# Shaping an antibody against MutT

The starting design was an antibody Fv modelled against the mutator protein MutT from Hyphomicrobiales. No experiments were involved: every structure and binding outcome here was a computational prediction.

Target: MPGIGTFPVVGVMALVVQDQRILMVRRTKAPDAGRWSFPAGKVELGEAIEAAALRELFEETRVRAAVCGITVVTDAITRSSSGAVQSHFAIFGALCQWAGGEPVAGDDATEARWISSAEMRSLDLALAFDVAGLAHAALAASLCG

Starting design: VH: EVQLQQSGAELVKPGASVKLSCTASGFTYTNYAIHWVKQRPEKGLEWIGRINQKNGNTKYDPKFQDKATITADTSSNTAYLQLSSLTSEDTAVYYCAGEVNSYFEYWGQGTTLTVSS VL: DIQMTQSPASLSASVGETVTITCRASGNIKGNLAWYQQKQGKSPQLLVYNTDDLDDGVPSRFSGSGSGTQYSLKINSLQPEDFGSYYCQHYLDPPYTFGGGTKLEIK

Predicted starting complex, target first:
């Protein structure tokens, strides 16, 4: 029982762009098991947001990147049928430029791939937030200066 | 509050087609998927397929792939299940279920379909 | 495709008894499993998600457990309102198949 309260979890995701493609992973656990999203995870105690994004990126895909900036702040909230909050993530998205490594799925993802806008239209995208919108915005953004 | 309201009971002849509807309300800030589930007497629950309500992406159980077509109208928050070439084996209650987080938190009341010559 | 084998198909028990229903997946579903209750004439309702998380309002006498391919729903101290049908379902990858169901009847 959450007798002392349940708090929002701070999350991060990496929006890694290369050659008109964005790096995506297929999730292995709810929320959105089996669906495509970005490399993501929880910020650990004492960990800076950008460091967390790069750590999760590497753990899930073996890809290295340089952070251009934090370009997304969003929430992923799920509720029971009675309206009670089941989970709440406050998520920071880091726009990143690829800096090395080819995607290899880690233990927390079933697949990791570079995805074009055209390919994305046929994918089963995660429901937790507007994955397609974020991907298109990242693809349209200027590279890190 | 999320509610799923399904269309009314249908009585149809073998060989015809039918289109069942499921209208969602209360999904004010999130993407969701609508799943369709068949339940014949004494047969339990069978997953038919689902549609992502925002982008129209569908998935089906292979055994329903030539029987069922799932579509959506995002402007009315309504998903549809079309069943073709109806036979007596299609007689069942059909549920829609709403999904935000992989599991089926929300269920419609069910629509009884009877296929009778 | 992953198939769910649920047992027993039916079960008779008295109020106050403890019962266990099991599901076996034909492949590793990584804890992506839910349990639903369906009372006679009603729509299914979510009881447990992600193997062992109770949906809001579900009494603590219900508990889920398992990992990999083996999962269980346990109901301690059965109450009159617990009788009905129970279904497991995985949601790792489509198709999101259900178990065959367990009808829990009063002895």
């Amino acid at each position: 029982m959450p007798g002392i309260g349940t708090f929002p979890v701070v999350g991060v995701m990496a929006l890694v762009v290369q050659d008109q493609r964005i790096l995506m992973v297929r999730r292995t656990k709810a929320p959105d098991a089996g669906r495509w999203s970005f490399p993501a995870g929880k910020v650990e105690l004492g960990e800076a947001i950008e460091a967390a994004a790069l750590r999760e990126l590497f753990e899930e895909t073996r890809v290295r990147a340089a952070v251009c900036g934090i370009t997304v702040v969003t929430d992923a909230i799920t509720r029971s049928s009675s309206g009670a909050v089941q989970s709440h993530f406050a998520i920071f998205g880091a726009l990143c430029q690829w800096a090395g490594g080819e995607p290899v799925a880690g233990d927390d993802a079933t697949e990791a791939r570079w995805i074009s806008s055209a390919e994305m239209r046929s994918l089963d995208l995660a429901l937790a937030f507007d994955v397609a919108g974020l991907a298109h915005a990242a693809l349209a953004a200027s590279l890190c200066g | 509050e999320v509610q799923l309201q399904q269309s009314g009971a249908e009585l149809v002849k073998p060989g015809a087609s039918v289109k069942l509807s499921c209208t969602a309300s209360g999904f004010t800030y999130t993407n969701y998927a609508i799943h369709w589930v068949k339940q014949r007497p004494e047969k339990g629950l069978e997953w038919i397929g689902r549609i992502n309500q925002k982008n129209g992406n569908t998935k089906y159980d292979p055994k329903f792939q030539d029987k069922a077509t799932i579509t959506a109208d995002t402007s009315s928050n309504t998903a549809y299940l079309q069943l073709s070439s109806l036979t007596s084996e299609d007689t069942a209650v059909y549920y829609c279920a709403g999904e935000v987080n992989s599991y089926f938190e929300y269920w419609g009341q069910g629509t009884t379909l009877t296929v009778s010559s | 495709d992953i198939q769910m084998t649920q047992s027993p198909a039916s079960l008779s028990a008295s109020v106050g008894e403890t019962v266990t229903i099991t599901c076996r997946a034909s492949g590793n579903i990584k804890g992506n499993l839910a349990w639903y209750q369906q009372k006679q004439g009603k729509s299914p309702q979510l009881l447990v998600y992600n193997t062992d998380d109770l949906d809001d309002g579900v009494p603590s006498r219900f508990s889920g457990s398992g990992s990999g391919t083996q999962y269980s729903l346990k109901i301690n101290s059965l109450q009159p309102e617990d009788f009905g049908s129970y279904y497991c379902q995985h949601y790792l990858d489509p198709p999101y198949t259900f178990g065959g169901g367990t009808k829990l009847e009063i002895k």

H: and L: mark the antibody's heavy and light chains, each numbered sequentially; unprefixed residues belong to the target.

CDR-H3 lay between two target loops, with H:Ser102 hydrogen-bonding to the backbone of Asp32 and Ala33, and H:Glu105 to Ser81 and nearby Gln86. H:Asn31 and H:Asn52 rested against Leu127 on a third loop. Salt bridges joined H:Arg50 to Asp124, H:Glu99 to Arg35, and L:Asp93 to Arg26.

## Trial 1: L:D93S

L:D93S replaced the CDR-L3 aspartate paired with Arg26. The ranking was essentially unchanged, and the swap was not kept. Serine only grazed Arg26, suggesting that the salt bridge contributed little, perhaps because water competed for both charges.

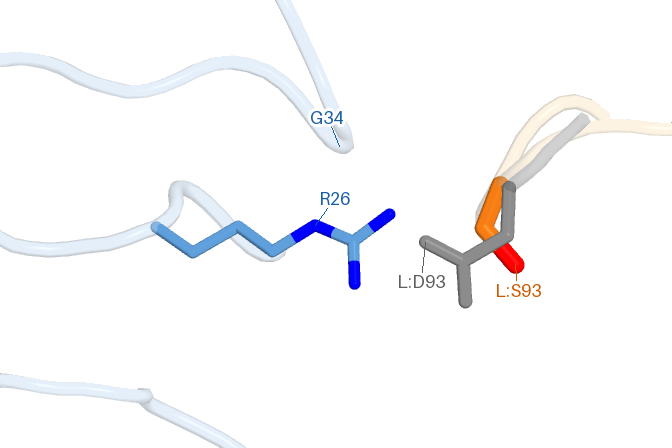
L:D93S near Arg26 and Gly34, with the old side chain gray, the new one orange and target residues blue. The close-ups each come from a single predicted structure, whose polar contacts are dashed; the description keeps to bonds found in a majority of the models.

## Trial 2: H:Q53S

H:Q53S shortened a CDR-H2 glutamine that had no lasting contact with the target. The swap was predicted to be tolerated, without a gain, so glutamine stayed. Serine made no steady contact either.

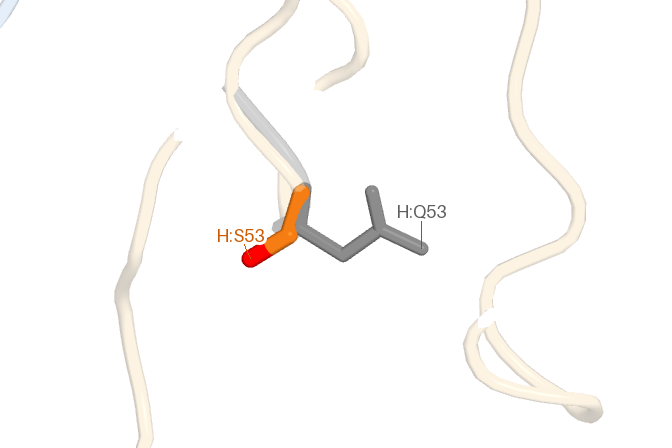
H:Q53S, with no target residue close enough to draw.

## Trial 3: H:K54N

Next door, H:K54N removed a lysine that brushed Asp130. This came out ahead in the prediction and became the working design. Asparagine had no steady partner in this model, so the contacts did not explain the gain.

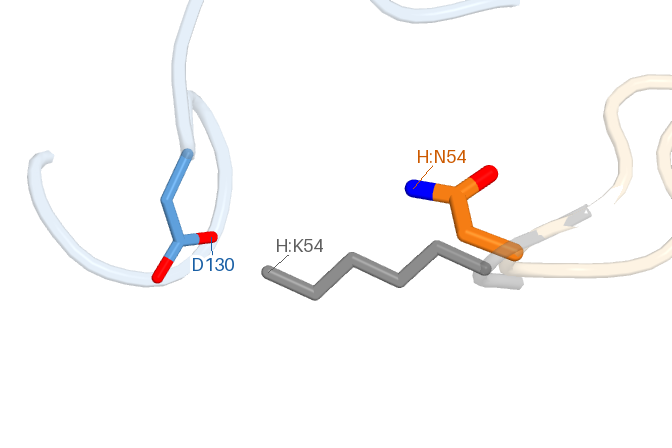
H:K54N beside Asp130.

## Trial 4: L:Y96W

L:Y96W enlarged a CDR-L3 tyrosine that lightly touched Ala33. The calculation had no real preference, and the working design stood. Tryptophan skimmed Ala33 and Arg35. Elsewhere, H:Asn31 gained a hydrogen bond to the Phe129 backbone while L:Leu92 lost one to Gly34, possibly an even trade.

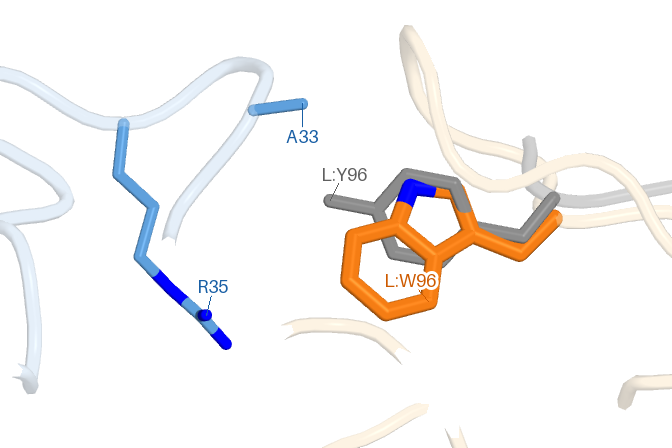
L:Y96W near Ala33 and Arg35.

## Trial 5: H:N57K, H:E105H and L:Y49N

H:N57K changed a CDR-H2 residue resting on Asp124. H:E105H replaced a glutamate that lay against Ser80 and hydrogen-bonded to the Ser81 backbone and Gln86, while L:Y49N removed a framework ring leaning on Gln86.

The trio ranked lower and was dropped. Lysine reached the Arg121 backbone and Ser122, but histidine hardly met Gln86 and L:Asn49 lost steady contact. Weaker coverage of Ser80, Ser81 and Gln86 was a plausible cause, though no swap was isolated.

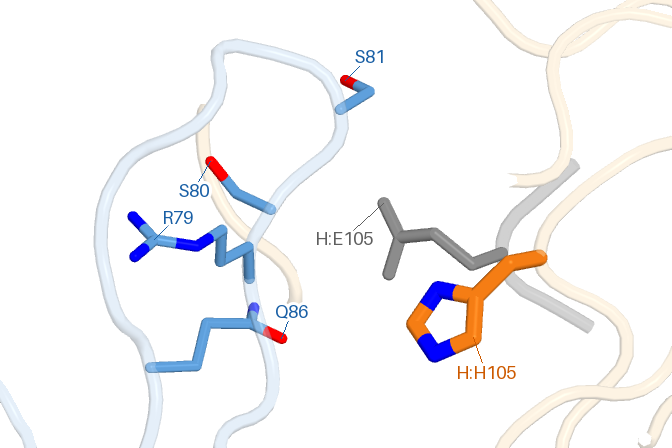
H:E105H with Arg79, Ser80, Ser81 and Gln86.

## Trial 6: H:N101Q and L:Y49R

H:N101Q lengthened a CDR-H3 asparagine that sat against Pro31 and hydrogen-bonded to Thr78, and L:Y49R replaced the tyrosine on Gln86. The calculation disfavored the pair, which was discarded.

Both new residues preserved those contacts, and glutamine added a bond to the Arg79 backbone. However, H:Asn52 lost its bonds to Arg35 and Asp124, so a local gain may have come at a cost elsewhere.

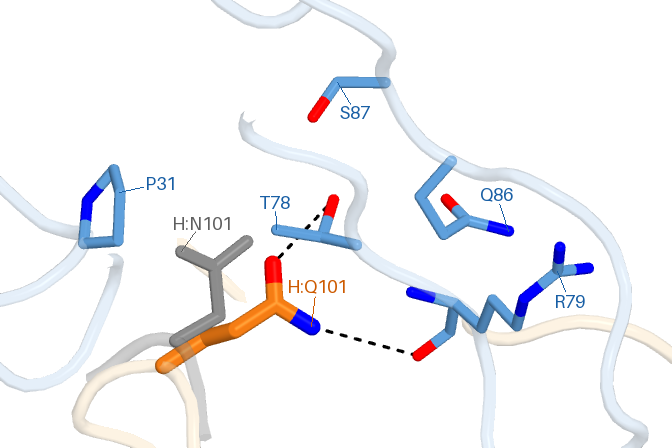
H:N101Q among Pro31, Thr78, Arg79, Gln86 and Ser87.

## Trial 7: H:Y103W

H:Y103W replaced a CDR-H3 tyrosine that both leaned on Gln86 and hydrogen-bonded to it. The result ranked level with the working design and was not adopted. Tryptophan settled against Ala30, as did L:Tyr91. This nonpolar contact may have offset the lost bond to Gln86.

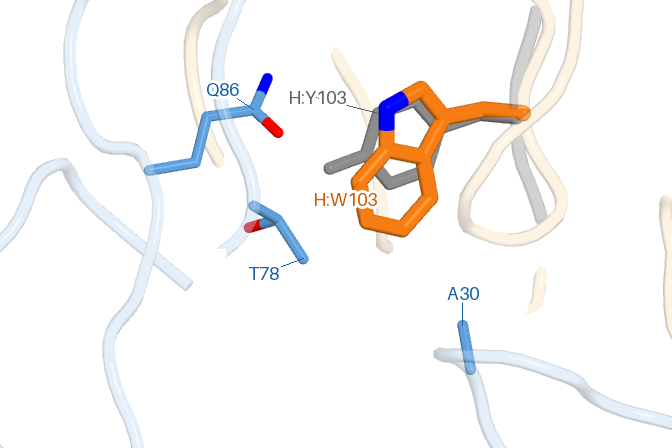
H:Y103W with Ala30, Thr78 and Gln86.

## Trial 8: H:S102I

H:S102I changed the serine nestled against Ala30 and bonded to the backbone of Asp32 and Ala33. It was predicted to be severely damaging, and serine stayed.

Isoleucine made only glancing contact with Asp32, Ala33 and Arg35. It had no hydroxyl to offer the loop's backbone, and its branched bulk probably kept the loop from sitting close.

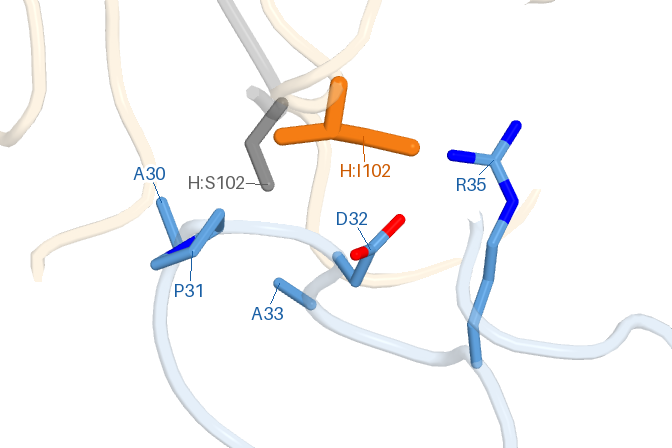
H:S102I beside Ala30, Pro31, Asp32, Ala33 and Arg35.

## Trial 9: H:V100P, H:Y103W and L:D55E

H:V100P altered a CDR-H3 valine that grazed Thr78 and Leu127. H:Y103W again replaced the tyrosine bonded to Gln86, and L:D55E lengthened a CDR-L2 aspartate also bonded to Gln86. The combination was computed to be favorable, and all three swaps entered the working design.

Glutamate kept the Gln86 bond while reaching Ser80, tryptophan met Ala30, and proline just brushed Leu127. Longer reach and a stiffer CDR-H3 could both have helped, but the credit could not be divided.

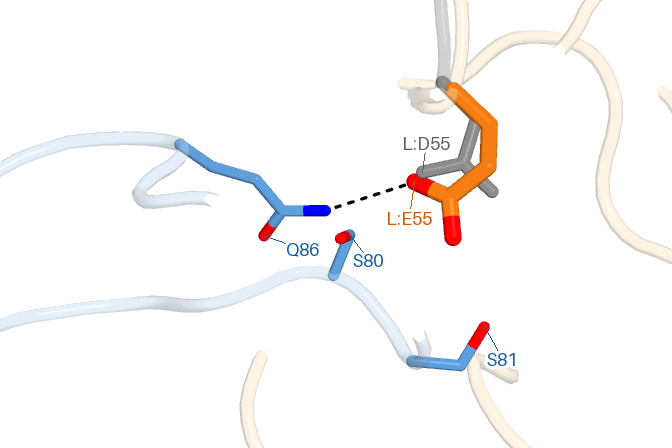
L:D55E with Ser80, Ser81 and Gln86.

## Trial 10: H:Q53S and L:Y96W

H:Q53S and L:Y96W returned together, replacing a glutamine with no steady partner and a tyrosine that skimmed Ala33 and Arg35. The pair ranked higher and was carried forward, although each had been neutral alone in an earlier design.

Their own contacts hardly changed. Instead, H:Asn52 recovered bonds to Arg35 and Asp124, lost in trial 9, and settled on Leu127. The benefit was probably indirect, through the seating of CDR-H2.

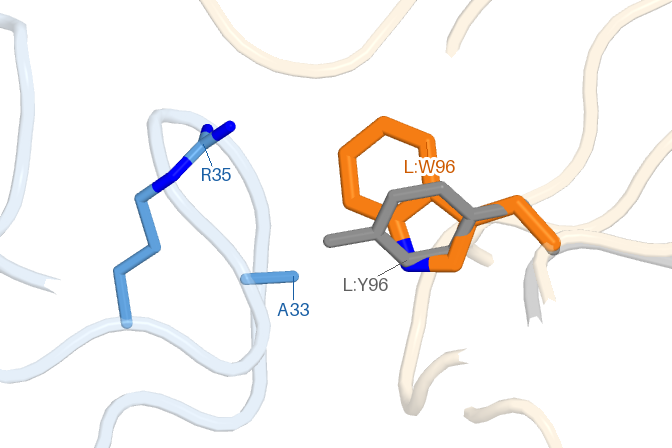
L:Y96W alongside Ala33 and Arg35.

## Trial 11: H:Y32S, H:N57H and H:N101K

H:Y32S shrank a CDR-H1 tyrosine that brushed Leu127. H:N57H replaced an asparagine touching Asp124 and bonded to the Ser122 backbone, and H:N101K put a charge against Pro31 and Thr78. This design fell far behind in the prediction and was set aside.

Serine still brushed Leu127, histidine spread along Ser122 to Asp124, and lysine bonded to Gln86 and the Arg79 backbone. Yet Pro31 contact disappeared, H:Tyr29 lost its Arg79 bond, and H:Asn52 left Arg35 and Leu127. The new contacts apparently could not replace the old ones.

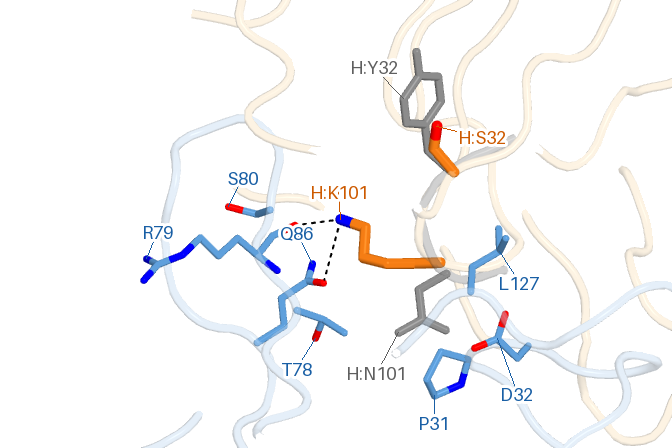
H:N101K and H:Y32S with Pro31, Asp32, Thr78, Arg79, Ser80, Gln86 and Leu127.

## Trial 12: H:R50L, L:D93F and L:W96G

H:R50L removed the CDR-H2 arginine paired with Asp124, which also sat near like-charged Arg35. L:D93F replaced Arg26's salt-bridge partner, and L:W96G removed the ring skimming Ala33 and Arg35. The calculation strongly disfavored the set, and none was kept.

Phenylalanine lay against Arg26 and Gly34, but leucine scarcely reached Arg35 or Asp124, and glycine had no steady contact. Since L:Asp93 had seemed dispensable in trial 1, the lost Asp124 bridge and the space left by tryptophan were likelier, though unproven, causes.

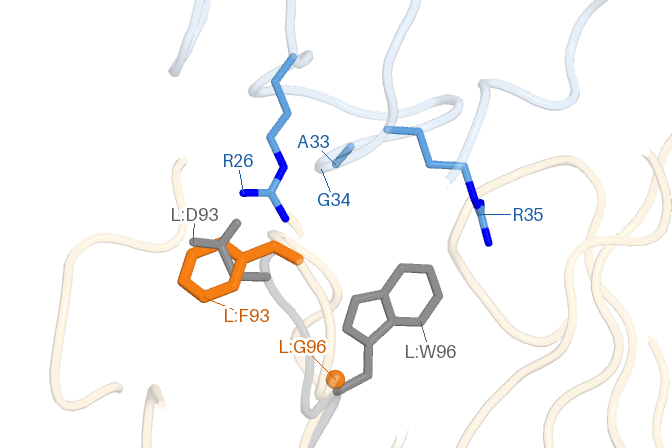
L:D93F and L:W96G with Arg26, Ala33, Gly34 and Arg35.

## Trial 13: L:Y91F

L:Y91F took the hydroxyl off a CDR-L3 tyrosine lightly touching Ala30 and Ala33. The predicted effect was neutral, and tyrosine remained. Phenylalanine rested more fully on Ala30, and the hydroxyl appeared to matter little.

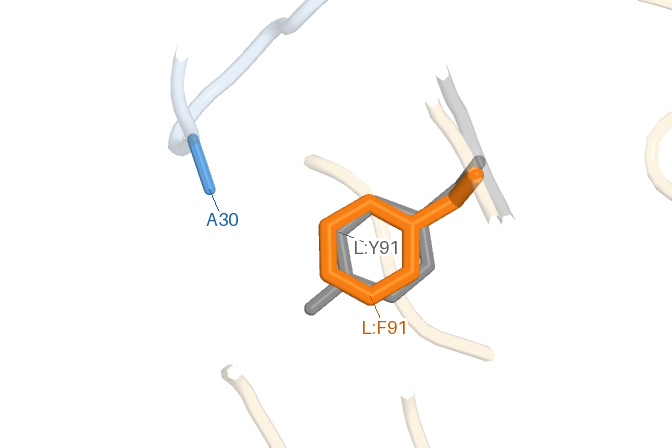
L:Y91F next to Ala30.

## Trial 14: H:W103Y

H:W103Y reverted the tryptophan, which by now lay against both Ala30 and Gln86. The reversion ranked lower, so tryptophan stayed.

Tyrosine regained its Gln86 bond but gave up Ala30, and H:Glu105 lost its snug fit against Ser81. The larger ring's span across both sites seemed useful here, unlike in trial 7, where it had engaged only Ala30.

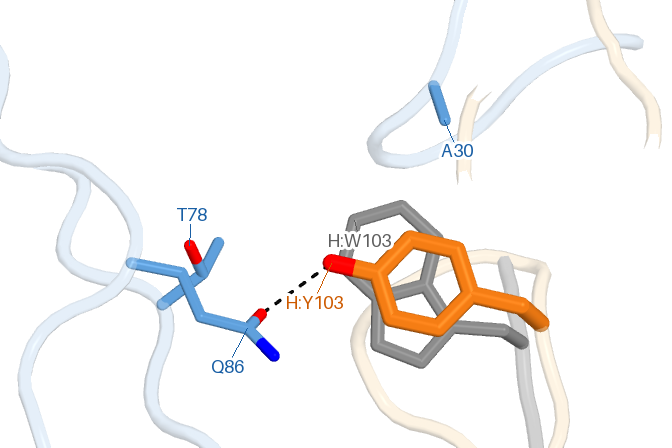
H:W103Y with Ala30, Thr78 and Gln86.

## Trial 15: H:Y29F and L:W96Y

H:Y29F stripped the hydroxyl from a CDR-H1 tyrosine bonded to the Arg79 backbone, while L:W96Y reverted the ring near Ala33 and Arg35. Together they were computed to be unfavorable and were dropped.

Phenylalanine had no steady contact, tyrosine only grazed Ala33, and H:Asn52 slipped from Arg35 and Leu127. The missing hydroxyl, the smaller ring or both could have been responsible.

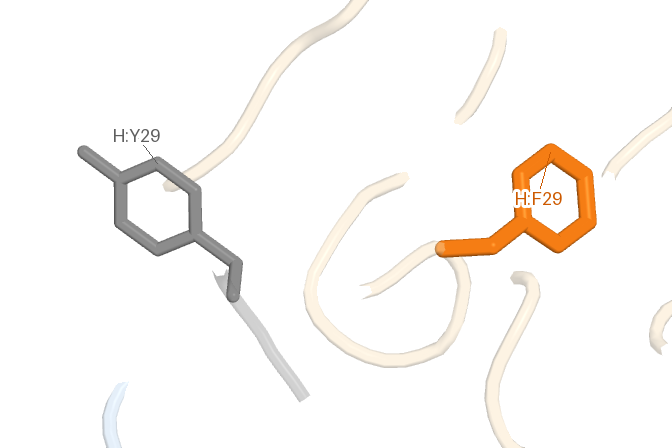
H:Y29F, with the old binder laid onto the new pose and no target residue close enough to draw.

## Trial 16: H:N52E and H:N101V

H:N52E put a charge on the residue bonded to Arg35 and Asp124 and resting on Leu127. H:N101V replaced the asparagine against Pro31 and Thr78. The pair came out behind in the prediction and was not retained.

Valine kept those contacts, added Ala128 and made a backbone bond with Asp32. Glutamate formed a salt bridge with Arg35 but sat close to like-charged Asp124. That repulsion was a plausible cause, though valine was not tested alone.

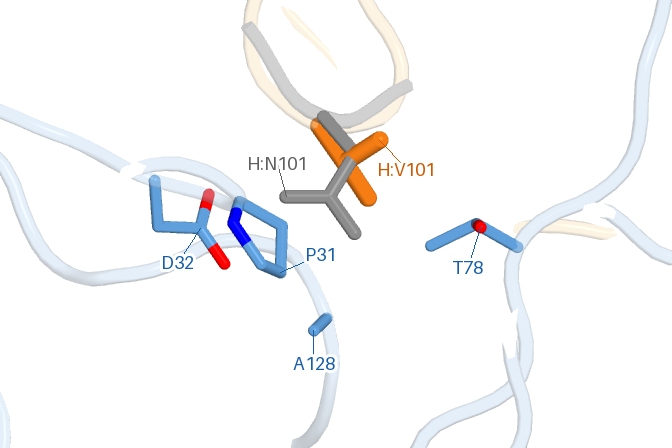
H:N101V among Pro31, Asp32, Thr78 and Ala128.

## The resulting design

The best design was that of trial 10, carrying H:Q53S, H:K54N, H:V100P, H:Y103W, L:D55E and L:Y96W. It ranked far higher than the start, with a confidently predicted interface.

Final design: VH: EVQLQQSGAELVKPGASVKLSCTASGFTYTNYAIHWVKQRPEKGLEWIGRINSNNGNTKYDPKFQDKATITADTSSNTAYLQLSSLTSEDTAVYYCAGEPNSWFEYWGQGTTLTVSS VL: DIQMTQSPASLSASVGETVTITCRASGNIKGNLAWYQQKQGKSPQLLVYNTDDLEDGVPSRFSGSGSGTQYSLKINSLQPEDFGSYYCQHYLDPPWTFGGGTKLEIK

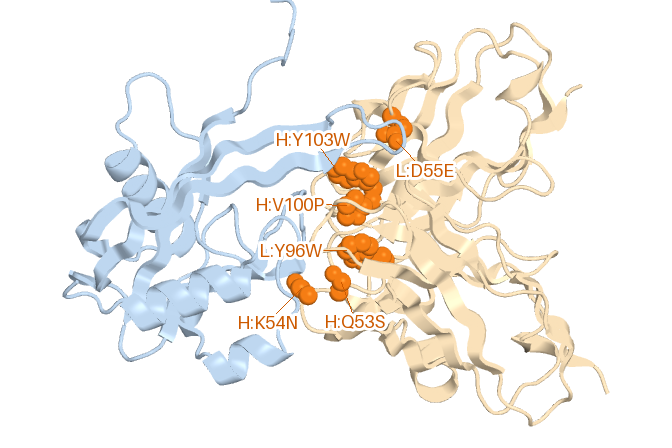
The final complex, with the target pale blue, the binder pale orange and side chains that differ from the start as orange spheres.

## What this target wants

The predictions most clearly favored a small hydrogen-bonding residue at H:102, against the backbone of Asp32 and Ala33, where bulky isoleucine was strongly disfavored. Beside it, they preferred tryptophan at H:103 once it could span Ala30 and Gln86.

Evidence elsewhere came mostly from combined swaps. Around Ser80, Ser81 and Gln86, the favored design used glutamates at H:105 and L:55 and tyrosine at L:49. It also kept H:Tyr29 for the Arg79 backbone, H:Asn101 against Pro31 and Thr78, and a large ring at L:96.

The oppositely charged Arg35 and Asp124 were served by H:Glu99 and H:Arg50, with neutral H:Asn52 bonding to both. Asparagines at H:54, H:55 and H:57 bonded to the target backbone between Arg121 and Leu125.

The calculations tolerated losing the L:Asp93 charge or the L:Tyr91 hydroxyl. They argued against combinations that placed an acid at H:52, stripped H:50 and L:96, or added contacts while displacing the existing polar network.